Student: Which surface does this antibody Fv cover on its target, the HTH LytTR-type domain-containing protein from Paenibacillus sp. 598K?

The target sequence is: MHFLAVTLDAEGKSGIINVKVSDVTHLESDSPTMVAVHTSDRKYFVMGSIKYFTGVLEASGYEFFLSDKGTLVNLNYVIRVDTGLMILHLSNGKKTYYSRNKKDQLLSTLSLRGI

The starting design is: VH: QVQLPESGPRLVKPSETLSLTCSVSGELIKNKFLFYTWIRQHPGKGLEWIGNIKLTGFTVYSPSLKTRLTISIDTSKNQFYLRLNSATAADTAVYYCARDYPAQVGSLLIFIPMDVWGQGTTVTVSS VL: DIVMTQSPLSLPVTPGEPASISCRSSQSVTDSNGNSYLDWYLQKPGQSPQLLIYLVSKRFSGVPDRFSGSGSGTYFTLKISRVEAEDVGVYYCMQNFQVPYTFGQGTKVEIK

In silico complex, binder last:
């Protein structure tokens, strides 16, 4: 079990909060040096890049997927895929998007190819 | 031809742990993003969704049960499990397992919720 | 949690006549594309529940065309155009828009 050390604000003024990686629905680029960390309840911030966290989370054995250049999605929260609008519907009722060139890899990873 | 028989003790004493097994036959637990689900039905009452699990071990629990509930999976045995700690009379129910299965409707890829159900097993919590 | 409310809770019917069951959700079960994640199940006496309809109106495999679903927003209806004896049991609506998935209270359909 792993945690991310995050803050409530992008300026780092709210102190350190530990968030379970399994509670993270997706990571989203906020700036060149800051990543938004989304859970079902709220949004947090951590210094770094989507590229850095893609490597970290894959090496740690988590099921995150780089859905576009600025978004890393926890596939465990994906319950439906819209291939016409490139939407990932999440189990908390929220949504995120994936880029068109990621469609085939996404569907293969979810074992949804050829349905 | 997919079948999901439930098994486990029919009588559980108050404060003890309710433990059930769902055995999957007619398919292997291979798709790590399929959901296997527990549902229960109280005597003379309706259905309550308990929670689900993916092959990855990722679980989602009903908030009302979350503090007492563990769902787990053993792919080598093609089984998934329900554990409910600190049982009370309110946990007396028929327990079902079910699966969600992927389908395409237009451009939408969904999981058809609970397209196959087990036969159910009755658990009574009584001294 | 999304609360699902069914009406009526008991529905005595005469074979050959139509039947209608309503289901109301406490909040929207519709995604941004207009798809509503509202399903109907039937539990026949002594059996496990079985899926009848998903996505409001899509009949599951093997379900006779006398069953139809409709609705939008927070209000949904299951209709049986001509009730047959094999249609008795308890009907449940369920939302799978978001977890926890939630069922209506059930509607018991029986021959009078």
């Amino acid at each position: 079990m792993h945690f991310l050390a995050v803050t409530l604000d992008a300026e780092g003024k709210s102190g350190i909060i530990n968030v379970k990686v399994s509670d993270v629905t997706h990571l989203e680029s906020d700036s060149p040096t800051m990543v938004a960390v989304h859970t079902s309840d709220r949004k947090y911030f951590v210094m770094g890049s989507i590229k850095y966290f893609t490597g970290v989370l894959e090496a740690s054995g988590y099921e995150f997927f780089l859905s576009d250049k600025g978004t890393l999605v926890n596939l465990n929260y994906v319950i439906r895929v819209d291939t016409g609008l490139m939407i990932l519907h999440l189990s908390n009722g929220k949504k995120t998007y994936y880029s068109r060139n990621k469609k085939d890899q996404l569907l293969s990873t979810l074992s949804l190819r050829g349905i | 031809q997919v079948q999901l028989p439930e098994s486990g003790p029919r009588l559980v004493k108050p404060s003890e742990t309710l433990s059930l097994t769902c055995s999957v036959s007619g398919e292997l637990i291979k798709n790590k993003f399929l959901f296997y689900t527990w549902i229960r039905q109280h005597p003379g009452k309706g259905l309550e969704w308990i929670g689900n699990i993916k092959l990855t071990g990722f679980t989602v629990y009903s908030p009302s049960l979350k503090t007492r509930l563990t769902i787990s999976i053993d792919t080598s045995k093609n089984q998934f499990y329900l554990r409910l700690n600190s049982a009370t009379a309110a946990d007396t129910a028929v327990y079902y397992c079910a699966r969600d299965y992927p389908a395409q409707v237009g451009s939408l890829l969904i999981f058809i919720p609970m397209d196959v159900w087990g036969q159910g097993t009755t658990v009574t919590v009584s001294s | 949690d999304i609360v699902m409310t069914q009406s009526p809770l008991s529905l005595p019917v005469t074979p050959g006549e139509p039947a209608s069951i309503s289901c109301r959700s406490s909040q929207s079960v519709t995604d941004s594309n207009g798809n509503s994640y509202l399903d109907w199940y039937l539990q026949k006496p002594g059996q496990s529940p079985q899926l009848l309809i998903y996505l409001v109106s899509k009949r599951f495999s093997g379900v006779p065309d006398r069953f139809s679903g409709s609705g939008s927003g927070t209000y949904f209806t299951l209709k049986i155009s001509r009730v047959e004896a094999e249609d008795v049991g308890v009907y449940y609506c369920m939302q799978n828009f978001q977890v926890p998935y939630t069922f209506g209270q059930g509607t018991k359909v029986e021959i009078k």

Tutor: It covers the strand from I79 to D82, the loop after it, and neighbouring stretches around N76, S91 and L112. CDR-H3 pairs backbone to backbone with V81 and T83, CDR-H2 lies against N76 and Y77, and the light chain gathers around R80. The structures and every verdict on binding are computed, and none is measured. Binder residues carry VH or VL and are numbered sequentially along each chain, while bare residues belong to the target.

Student: Does VH T56I + VL Y101V make a better or a worse binder?

Tutor: A worse one, by prediction. VH T56 hydrogen-bonds to N76 and rests against E63, whereas isoleucine has no hydroxyl and only grazes T109. VL Y101V gives up a faint touch on I79. The lost hydrogen bond is a plausible cause, but the two substitutions cannot be separated.

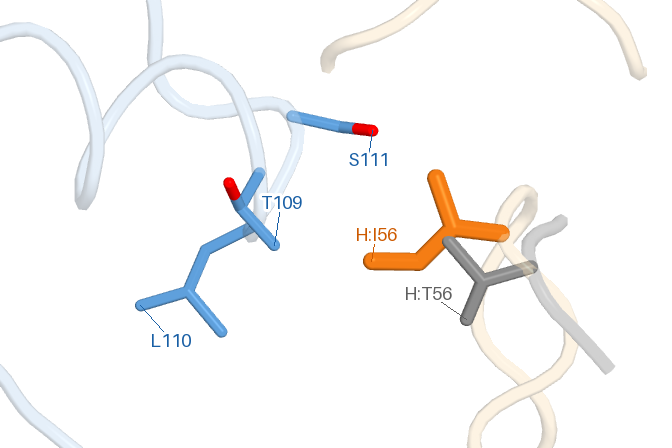
VH T56I near target T109, L110 and S111, with the old binder laid onto the new pose, the old side chain gray, the new one orange and target residues blue. In every panel, a dashed line is a polar contact in that particular model; some don't hold up in repeat predictions, and the text doesn't count them.

Student: Is binding better after VH F58N, or not?

Tutor: Not better; it is predicted to be about unchanged. The CDR-H2 phenylalanine lies against N76 and Y77, and asparagine keeps only N76. That contact with Y77 seems dispensable.

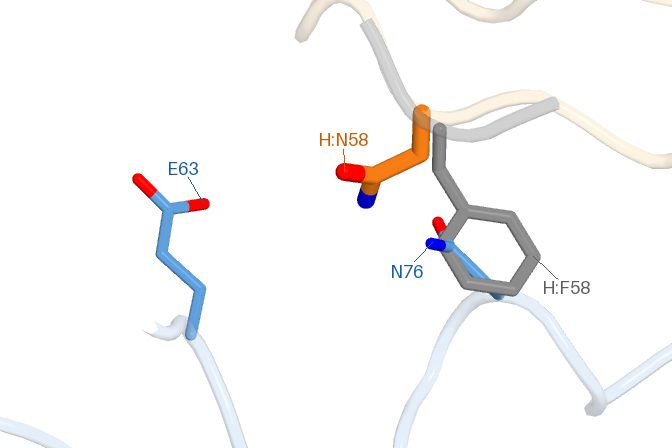
VH F58N with target E63 and N76, the old binder overlaid on the new pose.

Student: What is the expected outcome of VL N33Q relative to the incumbent?

Tutor: Likely comparable. In CDR-L1, the asparagine hydrogen-bonds to D82 and touches L85. The longer glutamine loses that bond but touches both L85 and I87, so either the bond matters little or the added contact compensates.

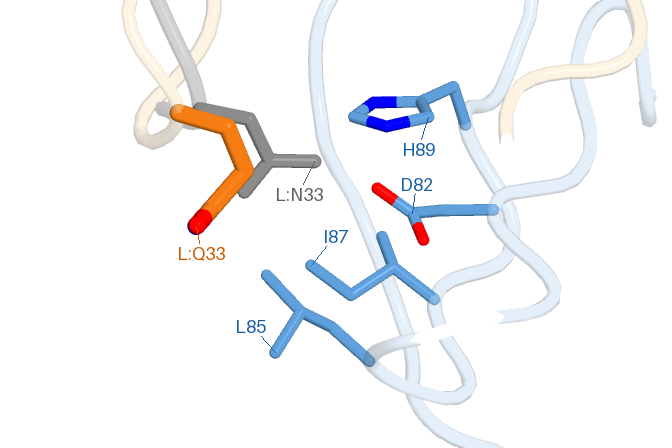
VL N33Q with target D82, L85, I87 and H89.

Student: Would you expect VH L108Y to help the binder engage the target?

Tutor: No, it should hinder engagement. Tyrosine sits against D82 in this CDR-H3 position, as leucine does, but VL V99 loses its packing against S91. Perhaps the larger ring disturbs how the neighbouring loops settle.

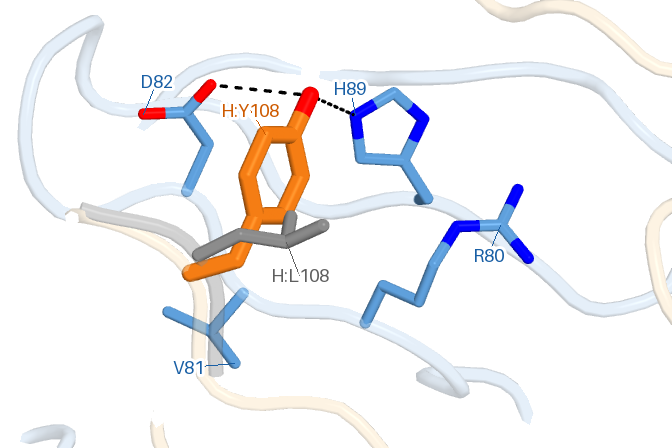
VH L108Y with target R80, V81, D82 and H89.

Student: Is VH L108F + VL V56A a better or a worse binder?

Tutor: A worse binder, the prediction says. The phenylalanine leaves D82 and just brushes V81 and T83, and the pose shifts. VH S107 loses its hydrogen bond to D82 and its backbone pairing with T83, and VH P102 leaves I115. VL S32 gains hydrogen bonds to D82, but the acidic VL D31 also comes close to that carboxylate. VL position 56 has no steady contact either way. With the tyrosine result, this suggests that aromatic rings fit poorly at VH 108, though the alanine may contribute.

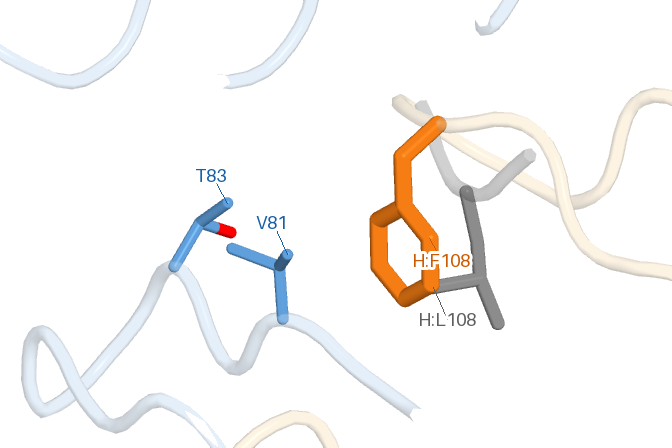
VH L108F with target V81 and T83, the old binder overlaid on the new pose.

Student: Is binding better after VL N33D?

Tutor: No, it is predicted to be worse. The hydrogen bond to D82 and the contact with L85 both go, and a negative charge now sits beside D82. Glutamine loses the same bond harmlessly, so repulsion is the likelier explanation.

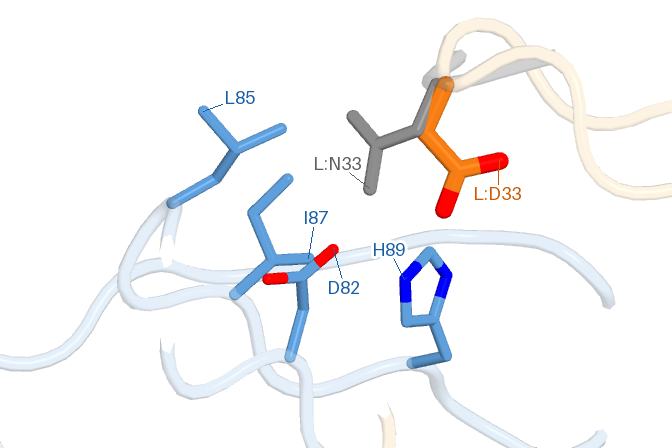
VL N33D with target D82, L85, I87 and H89.

Student: What should I expect from VH N31R against the incumbent?

Tutor: Likely improved binding, and this mutant becomes the incumbent. The CDR-H1 asparagine touches S111, while the arginine has no steady target contact. The contacts do not explain the gain.

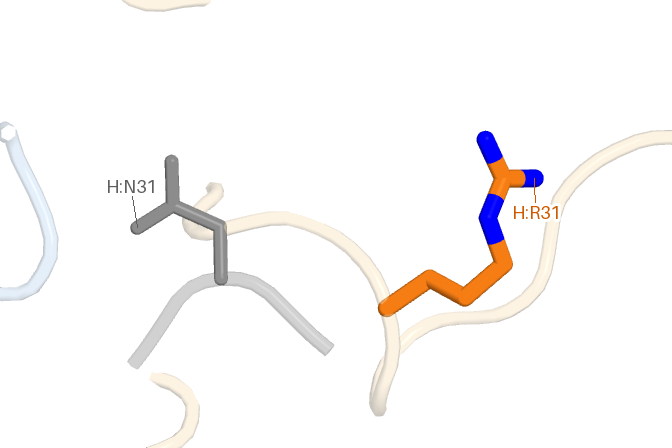
VH N31R, the old binder overlaid on the new pose, with no target residue close enough to draw.

Student: Would VH F58M + VH A103G help engagement?

Tutor: No, they are expected to hinder it. In the new incumbent, VH F58 lies against E63, L75 and N76, and methionine keeps only the first two. VH position 103 skims I115 before and after. VH S107 gains a hydrogen bond to the G84 backbone, but VH I110 comes off R80. Glycine may loosen CDR-H3, or losing N76 may matter, since the tolerated asparagine at VH 58 retains it. This pair cannot tell us which.

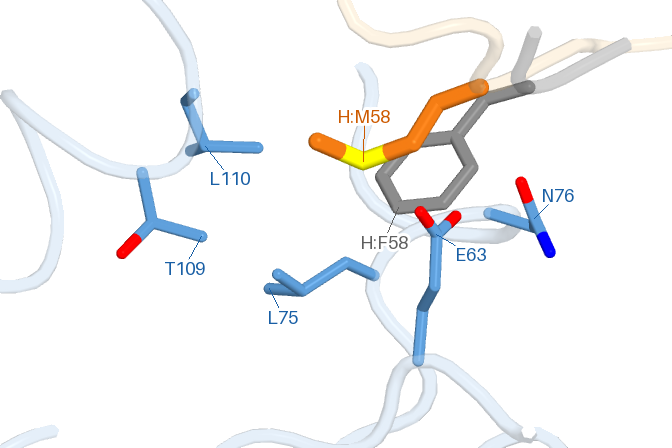
VH F58M with target E63, L75, N76, T109 and L110.

Student: Does VH K54F turn this into a better or a worse binder?

Tutor: A far worse one, as modelled. Here the CDR-H2 lysine only grazes L75, V78 and L110. Phenylalanine lies against R113 instead, and VH L109 loses L107. I infer that a rigid ring unsettles the nearby CDR-H3 packing where a flexible, charged chain fits. Light contact does not make a position free to change.

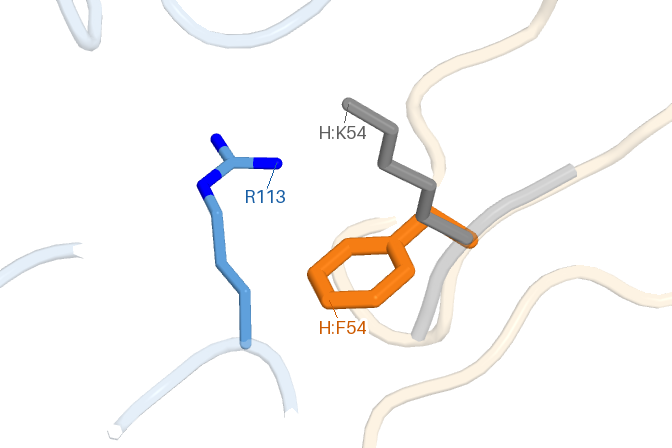
VH K54F with target R113, the old binder overlaid on the new pose.

Student: Is binding better after VH S107D + VL S32D, or not?

Tutor: Better, yes, by prediction, and both substitutions enter the incumbent. VL 32 trades a hydrogen bond with K95 for a salt bridge, a natural match for lysine. VH 107 loses its hydrogen bond to D82, keeps its backbone bonds to T83 and adds contact with G84. VL Y37 also loses its hydrogen bond to R80. The salt bridge is a tempting explanation, but neither substitution is tested alone here.

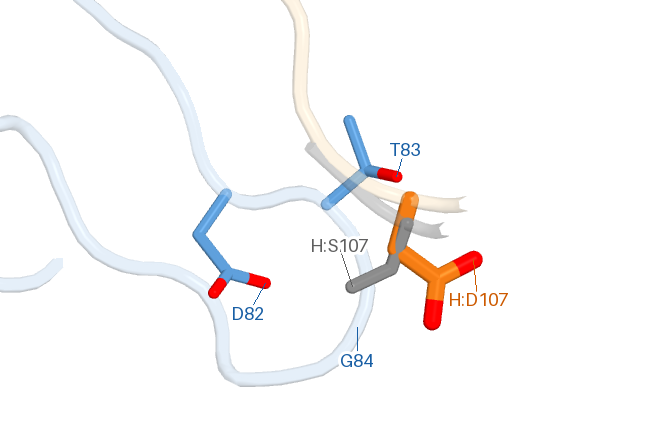
VH S107D with target D82, T83 and G84.

Student: What is the expected outcome of VH V60F?

Tutor: Likely improved, so it is carried forward too. Valine at this CDR-H2 position makes no steady contact, while phenylalanine reaches Y77, I79 and S91. The ring probably helps by covering a largely hydrophobic patch that the short side chain cannot reach.

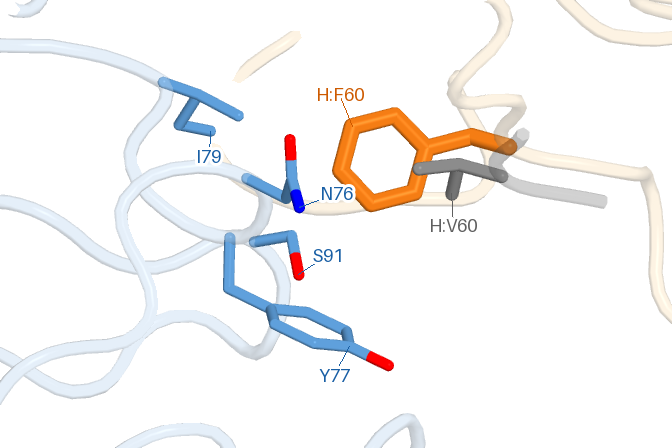
VH V60F with target N76, Y77, I79 and S91.

Student: Would you expect VH F60V + VL D32G to help?

Tutor: No, they should hinder engagement. Valine gives up Y77, I79 and S91, and glycine gives up the salt bridge to K95. A hydrogen bond gained between VH K54 and the L75 backbone seems not to compensate. The result agrees with the ring's value, but leaves the glycine's share unknown.

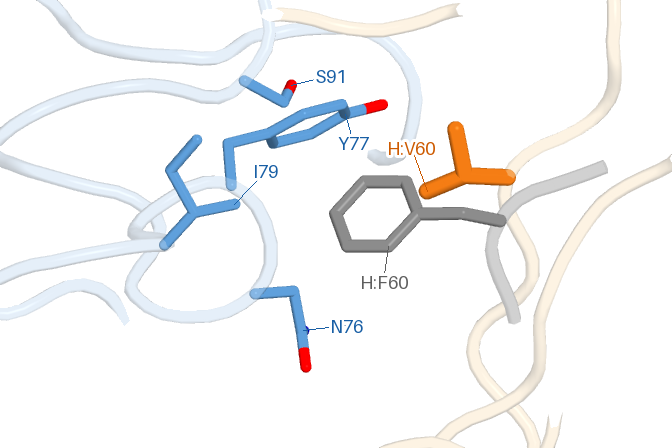
VH F60V with target N76, Y77, I79 and S91.

Student: Does VH D107E make a better or a worse binder?

Tutor: Neither; predicted binding stays comparable. Glutamate keeps the backbone bonds to T83 and the contact with G84. It relieves the aspartate's close approach to the like-charged D82, without evident benefit. The backbone seems to matter more here than side-chain length.

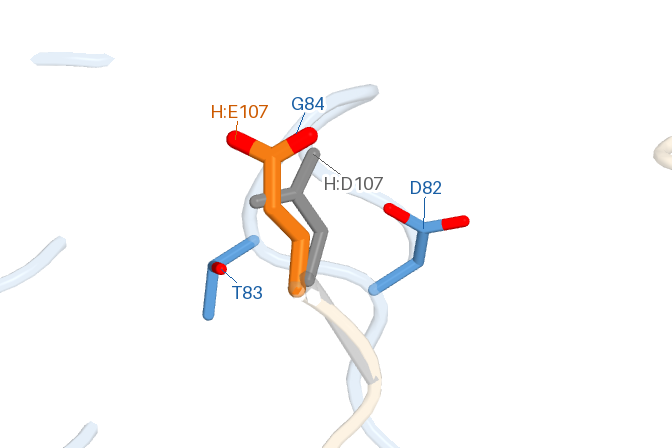
VH D107E with target D82, T83 and G84.

Student: Is binding better after VH F33Q + VL F97W?

Tutor: Not better; the prediction is about level. Glutamine in CDR-H1 keeps S111 and adds R113. Tryptophan in CDR-L3 keeps the backbone hydrogen bond to R80 and the contact with G93, and also spreads over R80 and H89. The extra contact brings no net gain, though opposing effects could cancel.

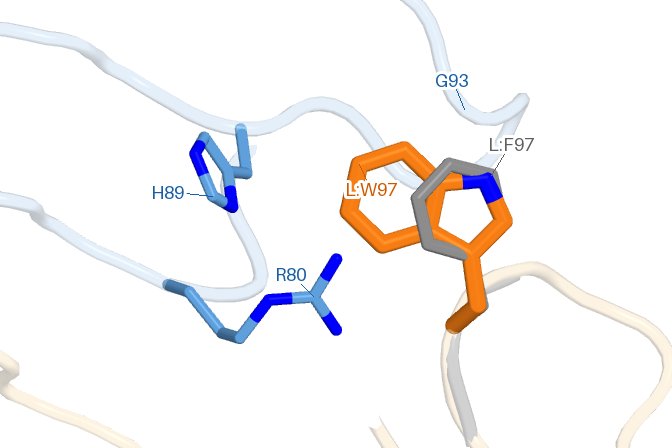
VL F97W with target R80, H89 and G93.

Student: How is VL N33T expected to compare with the incumbent?

Tutor: Likely comparable. Threonine stays against L85 and drops the hydrogen bond to D82, while VL D32 gains packing against K95. As with glutamine, a neutral residue touching L85 appears sufficient.

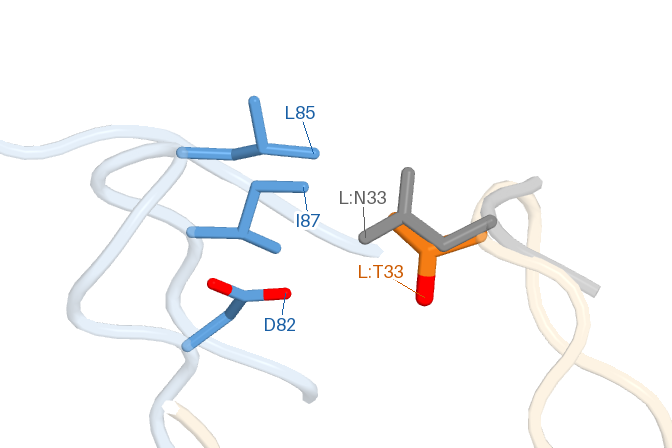
VL N33T with target D82, L85 and I87.

Student: Would VL D32L help the binder engage the target?

Tutor: No, modelled engagement seems unaffected. The salt bridge goes, but leucine lies against K95, presumably along its hydrocarbon stem. Charge pairing is therefore apparently not required, which cautions against crediting it for the earlier paired gain.

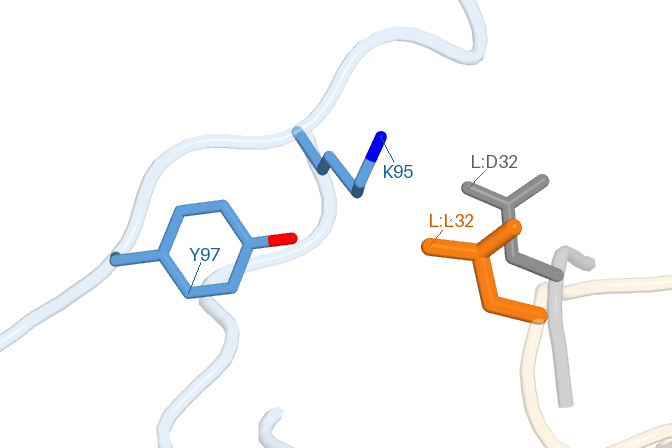
VL D32L with target K95 and Y97.

Student: Which design comes out best overall?

Tutor: The incumbent, with VH N31R + VH V60F + VH S107D + VL S32D. It is predicted to bind far better than the start, and its modelled interface is confident.

Its sequence is: VH: QVQLPESGPRLVKPSETLSLTCSVSGELIKRKFLFYTWIRQHPGKGLEWIGNIKLTGFTFYSPSLKTRLTISIDTSKNQFYLRLNSATAADTAVYYCARDYPAQVGDLLIFIPMDVWGQGTTVTVSS VL: DIVMTQSPLSLPVTPGEPASISCRSSQSVTDDNGNSYLDWYLQKPGQSPQLLIYLVSKRFSGVPDRFSGSGSGTYFTLKISRVEAEDVGVYYCMQNFQVPYTFGQGTKVEIK

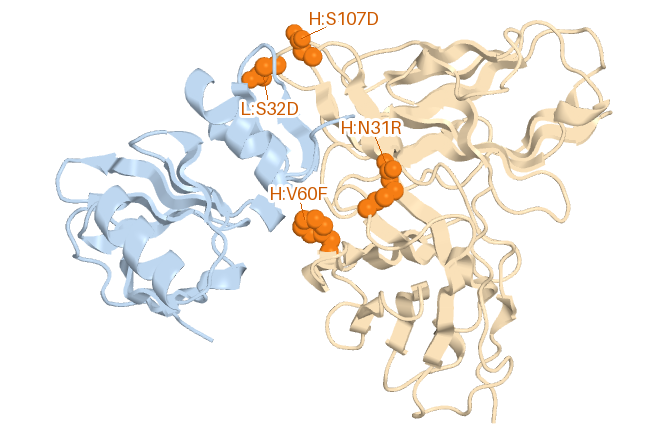
The final complex, with the target pale blue, the binder pale orange and the side chains that differ from the start as orange spheres.

Student: What does this target want from a binder?

Tutor: The predictions favor keeping the backbone hydrogen bonds from VH 107 to T83, VH L109 to V81, VL N96 and VL F97 to R80, and VL V99 to S91. Around these, VH L109 rests on L107 and L112, and VH I110 and VL Y37 rest on R80, although those residues are never varied.

For side chains, they favor phenylalanine at VH 60 over Y77 and I79, lysine at VH 54, leucine at VH 108 and a neutral residue against L85 at VL 33. Either acid suits VH 107, and aspartate or leucine can meet K95 from VL 32. Arginine at VH 31 is favored for reasons the contacts do not reveal. The predictions argue against phenylalanine at VH 54, aromatic rings at VH 108, and aspartate at VL 33, where it faces the target's D82.